The starting design is an 89-residue minibinder whose three helices lie against an RNA ligase/cyclic nucleotide phosphodiesterase family protein from [Myrmecia] bisecta.

Target sequence: MPTYSLWLQPSGRCAAVLQEEIDRLSKEYGGPSFTPHVTLLGGFEAAEEREVLDKTMQLSQQLQPYTLHLEEVQAGTLYFQCVYVLVRQDAAVIEAWRQACAAFSMPHGGQSYMPHLSLLYSDVDERIRRSVVDLASHRLHGAGVGTDAELSEFSASALHLWETPEDKGVASWRLIRSVPLQAAAV

Starting binder: SEEEARRKVEEMARQILTIDSYFKSRIAASGEEGFTDSQRKAIEAFRALKEKNLEIIEEAKKSGDYKEFREAREKFNEFQRKKLAQFFF

Here is the predicted structure of the unmutated complex.
């Protein structure tokens, strides 16, 4: 059954800086390159792409644009949470996630959403992951992340629907549609 | 090296415990009805691999023979990439 993900993506200089770091780490440590993103909903199945697109469009009408604030680089223990930039858990960020879960009839328990922007997917060991954290932190800070507001946050202004097959690797992931968020009626 | 193999054994044990703790917390918060059928199937597969791999880890520590551990580690890494991605993106 096809697998999809909903992503929030930076644009402009913020996207360029983050993409450069992702690509650089891919070359240095051997993991795949990918588009910079924060996952809103990940790895969900549906039989029909049209169903997923319709739900994405409906959700886009329920959400107002909001801000994603980039924080420190951190290491995890898992392939898909290897080295990443933490995202501040603002009320708007958590609420968007709850609404996305409801729109797709997916479980939510507030404790399970950890918004982040991955820099590296890899099986490298803990010593290497710590070195990557230090290196990526230094390079992103040097580029202005954490000091220049334009590079330290981005607007979630569209939902980006991707096909993300679990069994075909990161290189198989493809964008289906970007759907702008609608300004809420006040 | 043997020191490197021992470090990888400990890291895989930590990965298993991290994933297990995550699923237990999710089930405590939302119940098993909070998962799709595909998610429940992946969790069941993980539980079987957890039991098998913890035994392999203990045998490697005890015997100092890491041959079976290395094979199990590669399969577990592939399992994480292919079956658990939906939980940890």
């Amino acid at each position: 059954m096809p697998t999809y993900s909903l992503w929030l993506q930076p644009s402009g200089r913020c996207a360029a800086v983050l993409q450069e770091e992702i690509d650089r780490l891919s070359k240095e440590y051997g993991g795949p390159s990918f588009t910079p993103h924060v996952t809103l909903l990940g790895g969900f199945e549906a039989a029909e792409e049209r169903e997923v697109l319709d739900k994405t469009m409906q959700l886009s009408q329920q959400l107002q644009p909001y801000t994603l604030h980039l924080e420190e680089v951190q290491a995890g223990t898992l392939y898909f949470q290897c080295v990443y930039v933490l995202v501040r858990q603002d009320a708007a960020v958590i609420e968007a996630w709850r609404q996305a879960c409801a729109a797709f009839s997916m479980p939510h328990g507030g404790q399970s959403y950890m918004p982040h922007l991955s820099l590296l997917y890899s099986d490298v060991d803990e010593r290497i992951r710590r070195s990557v954290v230090d290196l990526a932190s230094h390079r992103l800070h040097g580029a202005g992340v954490g000091t220049d507001a334009e590079l330290s946050e981005f607007s979630a202004s569209a939902l980006h629907l991707w096909e993300t097959p679990e069994d075909k690797g990161v290189a198989s992931w493809r964008l289906i549609r970007s759907v702008p968020l609608q300004a809420a009626a006040v | 090296s043997e020191e490197e193999a021992r470090r990888k054994v400990e890291e895989m044990a930590r990965q298993i415990l991290t994933i297990d703790s995550y699923f237990k917390s999710r089930i405590a918060a939302s119940g098993e009805e909070g998962f799709t059928d595909s998610q429940r199937k992946a969790i069941e597969a993980f539980r079987a691999l957890k039991e098998k791999n913890l035994e392999i880890i203990e045998e490697a520590k005890k015997s100092g023979d890491y041959k079976e551990f290395r094979e199990a580690r590669e399969k577990f890494n592939e399992f994480q990439r292919k079956k658990l991605a939906q939980f940890f993106f």

On binder helix 1, E11 and R14 form salt bridges with target R129 and E126, while I19 rests against target L78. Helix 2 hydrogen bonds through S38 to target E45. Helix 3 runs along the target's L78–Q81 loop, and the terminal F89 settles among target T39, G42, F80, T164 and W173.

All structures and effects on binding here are computed, not measured. Each trial alters the template, meaning the best design so far.

## Trial 1: positions 19 and 26

For I19→S + R26→D, the predicted outcome is a large loss of affinity. Serine removes the hydrocarbon that meets target L78, and aspartate reverses a charge near target P107 and Q111. The variant cannot be placed reliably, so its contacts are unknown, and the two effects cannot be separated.

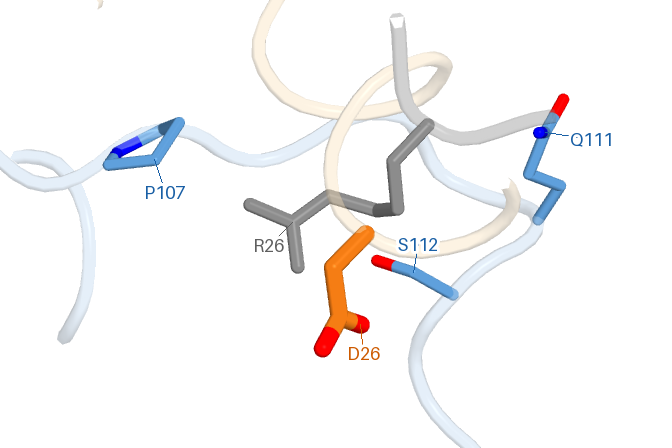
R26→D overlaid on the template's pose near target P107, Q111 and S112, with the old side chain gray, the new orange and target residues blue. These views use one predicted model apiece and draw its polar contacts as dashes; a bond that most other predictions lack is treated as absent in the text.

## Trial 2: positions 19 and 38

Under I19→T + S38→D, modelled affinity falls sharply, again without a trustworthy pose. Threonine offers target L78 less nonpolar surface, while aspartate replaces a hydrogen-bond partner of target E45 with a like charge. Either could be responsible.

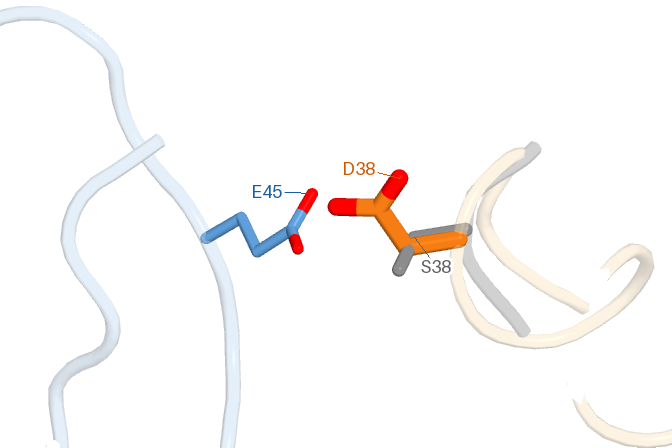
S38→D overlaid on the template's pose beside target E45.

## Trial 3: position 88

F88→Y is predicted to weaken affinity. The ring still lies against target L78 and Q81, but its backbone hydrogen bond to Q81 disappears, as do nearby contacts with target G42 and G43. The added hydroxyl may shift the binder's tail.

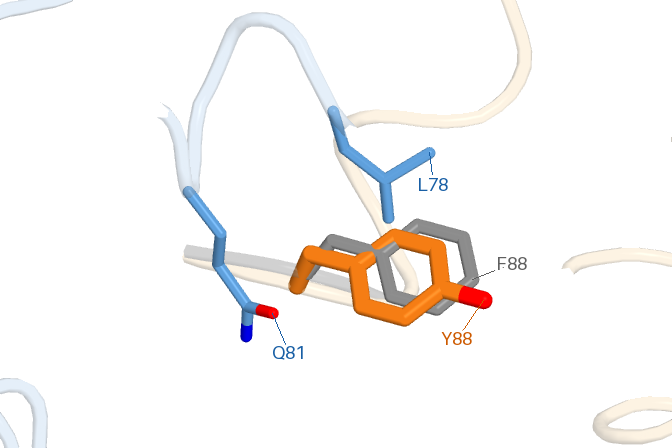
F88→Y beside target L78 and Q81.

## Trial 4: positions 37 and 38

For D37→G + S38→V, the predicted outcome is a large gain of affinity. Binder D37 has no stable partner, whereas G37 grazes target E45. V38 leans against that glutamate and, in place of serine's hydrogen bond, bonds through its backbone. Removing an acid near E45 may ease repulsion, and glycine may let the backbone adjust, but this trial isolates neither substitution. Both enter the template.

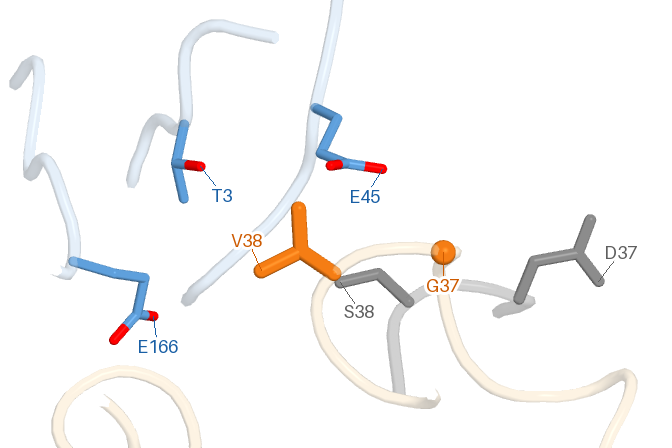
D37→G + S38→V with target T3, E45 and E166.

## Trial 5: position 30

Under S30→N, computed affinity moves upward. Serine only skims target P107 and G109. Asparagine sits against both and hydrogen bonds to the G109 backbone, suggesting that the longer amide suits a loop with accessible main chain. N30 is carried forward.

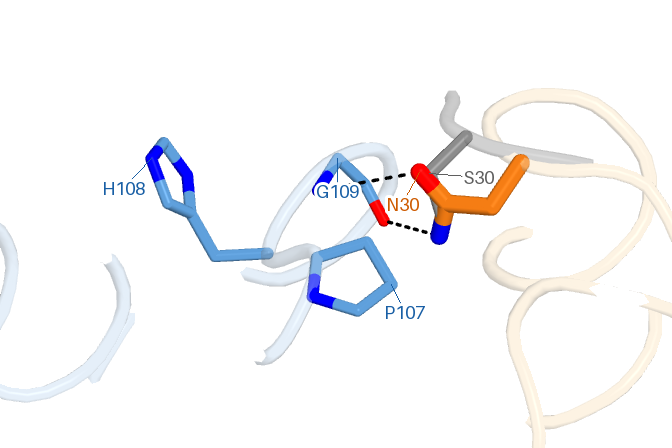
S30→N beside target P107, H108 and G109.

## Trial 6: positions 25 and 88

S25→A + F88→I is expected to weaken affinity greatly. Alanine gives up serine's hydrogen bond to the target G110 backbone. Isoleucine keeps none of phenylalanine's contacts with target L78 and Q81, perhaps lacking the ring's reach. Two attachments vanish together, so their shares of the loss are unknown.

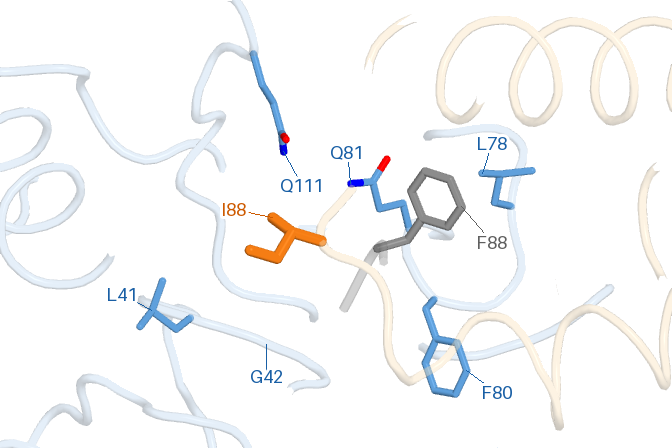
F88→I among target residues including L78, F80 and Q81.

## Trial 7: position 89

For F89→M, the predicted outcome is a gain of affinity. Methionine retains contact with target S5, T39, T164 and W173 and exchanges target F80 for W7. Its backbone now bonds to target H116 as well as T39. A flexible hydrophobic chain may fit this pocket better than a rigid ring. M89 joins the template.

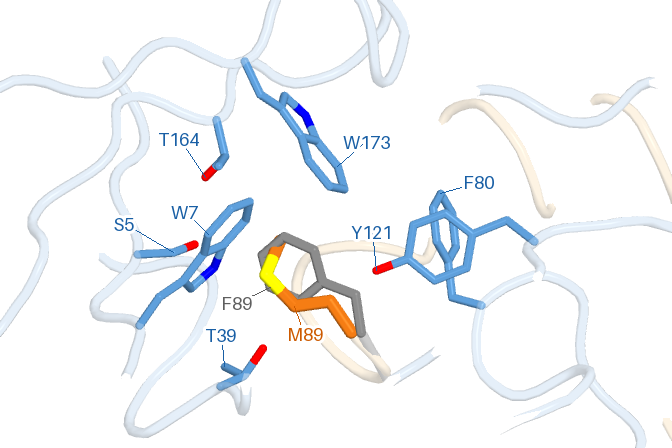
F89→M among target S5, W7, T39, F80, Y121, T164 and W173.

## Trial 8: position 19

Under I19→T, modelled affinity drops steeply. Isoleucine's close fit with target L78 dwindles to a graze, and helix 1 loses bonds to target P107 and G110. This hydrophobic contact probably steadies the helix, and disturbing it could suffice to explain trials 1 and 2.

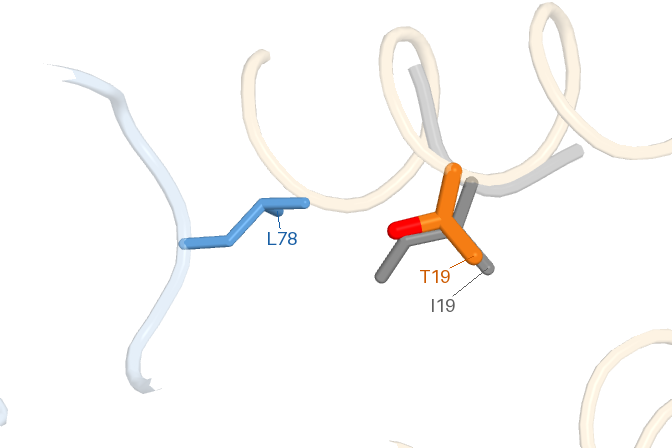
I19→T beside target L78.

## Trial 9: position 84

L84→F is predicted to reduce affinity. Leucine only brushes target F80, and the larger ring adds just a faint contact with target E166. Elsewhere, binder V38 parts from E166 and binder R26 switches hydrogen-bond partners. The local contacts do not clearly explain the loss.

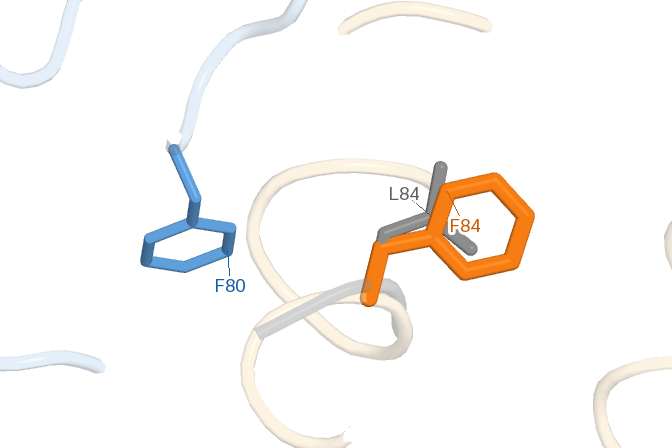
L84→F beside target F80.

## Trial 10: position 38

For V38→S, the predicted outcome is essentially unchanged affinity. Serine loses valine's side-chain contacts with target E45 and E166 but preserves the backbone bond to E45. Because this restores the original residue, it suggests that D37→G supplies much of the gain in trial 4. The template keeps V38.

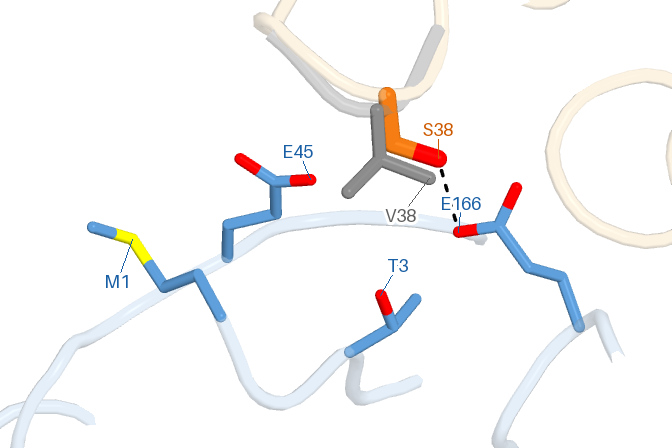
V38→S with target M1, T3, E45 and E166.

## Trial 11: positions 73 and 85

Under R73→Q + A85→E, computed affinity moves far downward. Position 73 loses a marginal contact with target D123. Alanine 85 nestles against target F80 and W173, whereas glutamate keeps only F80. A charge in this aromatic niche seems the likelier problem, though it is not tested alone.

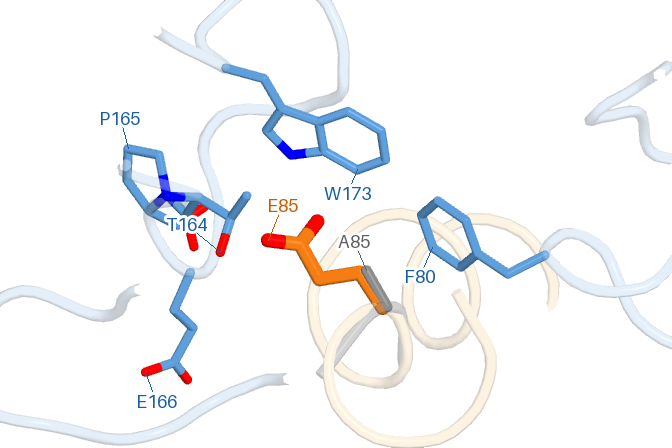
A85→E among target F80, T164, P165, E166 and W173.

## Trial 12: positions 85 and 88

A85→V + F88→W is expected to weaken affinity severely. Valine keeps alanine's partners and also reaches target E166. Tryptophan stays against target L78 and Q81 but loses the backbone bond to Q81. Extra bulk at either position could displace helix 3.

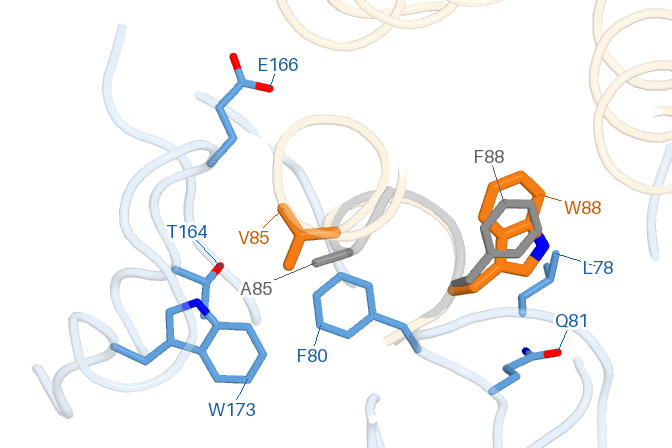
A85→V + F88→W with target L78, F80, Q81, T164, E166 and W173.

## Trial 13: positions 22 and 39

For Y22→W + Q39→Y, the predicted outcome is a loss of affinity. Either ring at 22 merely skims target Q111. Position 39 trades a hydrogen bond to the target G43 backbone for contact with target M106. That may be a poor exchange, although W22 could also contribute.

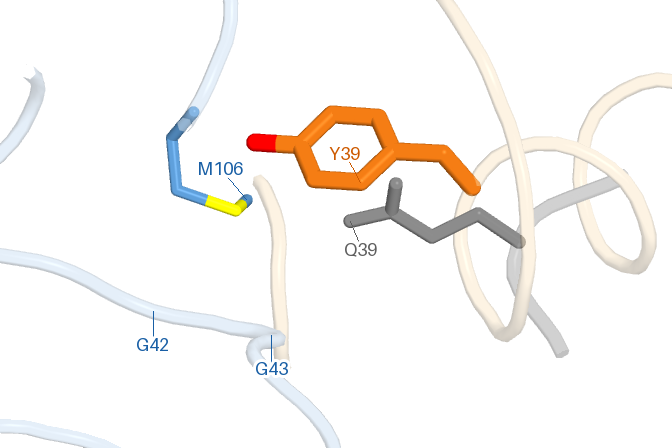
Q39→Y near target G42, G43 and M106.

## Trial 14: position 85

Under A85→L, modelled affinity falls a long way. Leucine adds target T164 and E166 to alanine's partners, yet distant contacts with target E45, P107 and G110 are lost. Together with trials 11 and 12, this suggests a tight space where a larger residue nudges the whole binder out of position.

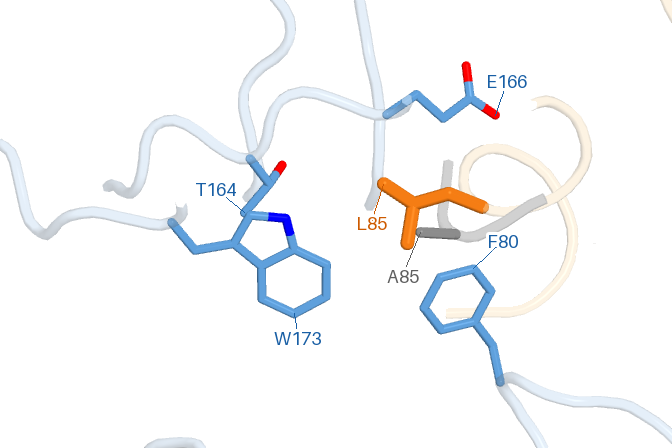
A85→L among target F80, T164, E166 and W173.

## Trial 15: position 88

F88→Y, on the present template, leaves predicted affinity about as it is. Unlike in trial 3, tyrosine keeps the backbone bond to target Q81 along with the ring contacts, which may explain the milder result, although some contacts elsewhere lapse. A substitution's effect can depend on its surroundings. The template retains F88.

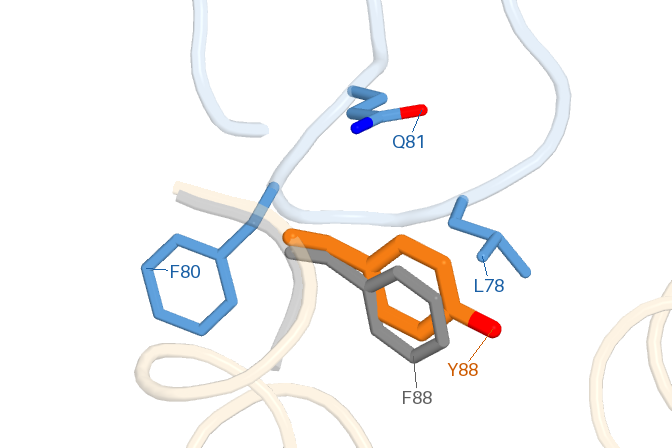
F88→Y beside target L78, F80 and Q81.

## Trial 16: position 18

For T18→W, the predicted outcome is lower affinity. Threonine lightly contacts target T77 and L78, while tryptophan finds no lasting partner and binder Q15 slips off L78. The large ring may disturb how helix 1 sits.

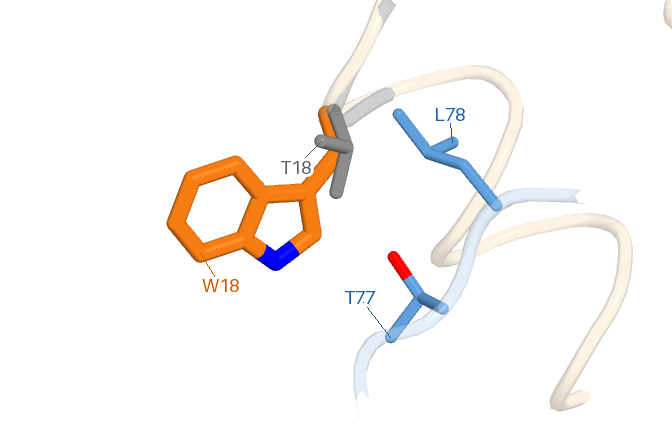
T18→W near target T77 and L78.

## Trial 17: position 38

Under V38→A, computed affinity hardly moves. Like serine, alanine gives up valine's side-chain contacts with target E45 and E166 while keeping the backbone bond to E45. The main chain appears to matter most here, and V38 stays.

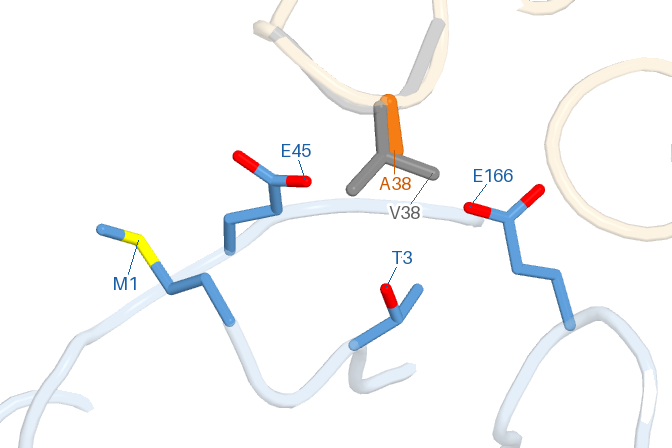
V38→A with target M1, T3, E45 and E166.

## The final design and what the target favors

The best design is the template from trial 7, carrying S30→N + D37→G + S38→V + F89→M. It is predicted to bind far better than the start, with a confidently modelled interface.

Final binder: SEEEARRKVEEMARQILTIDSYFKSRIAANGEEGFTGVQRKAIEAFRALKEKNLEIIEEAKKSGDYKEFREAREKFNEFQRKKLAQFFM

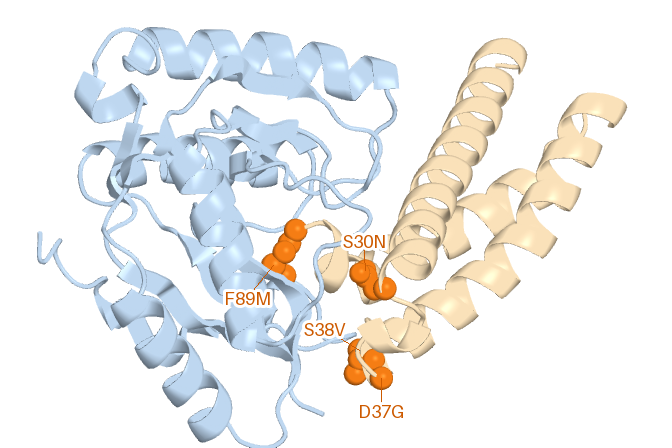
The final complex, with the target pale blue, the binder pale orange and side chains that differ from the start as orange spheres.

The predictions favor hydrophobic side chains of closely matched size: isoleucine at binder position 19 against target L78, a small alanine at 85 against target F80 and W173, and phenylalanine at 88 against target L78 and Q81, where tyrosine is only sometimes tolerated. At 89 they prefer flexible methionine, reaching toward target W7.

Around these, they favor amides that bond to the target's backbone, with asparagine at 30 and probably glutamine at 39. Near target E45, glycine appears preferable to aspartate at 37, while valine, serine and alanine all serve at 38. Salt bridges from binder E11, R14 and R81 persist, though their importance is untested.

The predictions argue against small polar residues at 19, enlargement at 85, and bulky rings at 18 or 84. Acids at 26 or 38, and isoleucine or tryptophan at 88, are also suspect, but that evidence comes only from paired substitutions.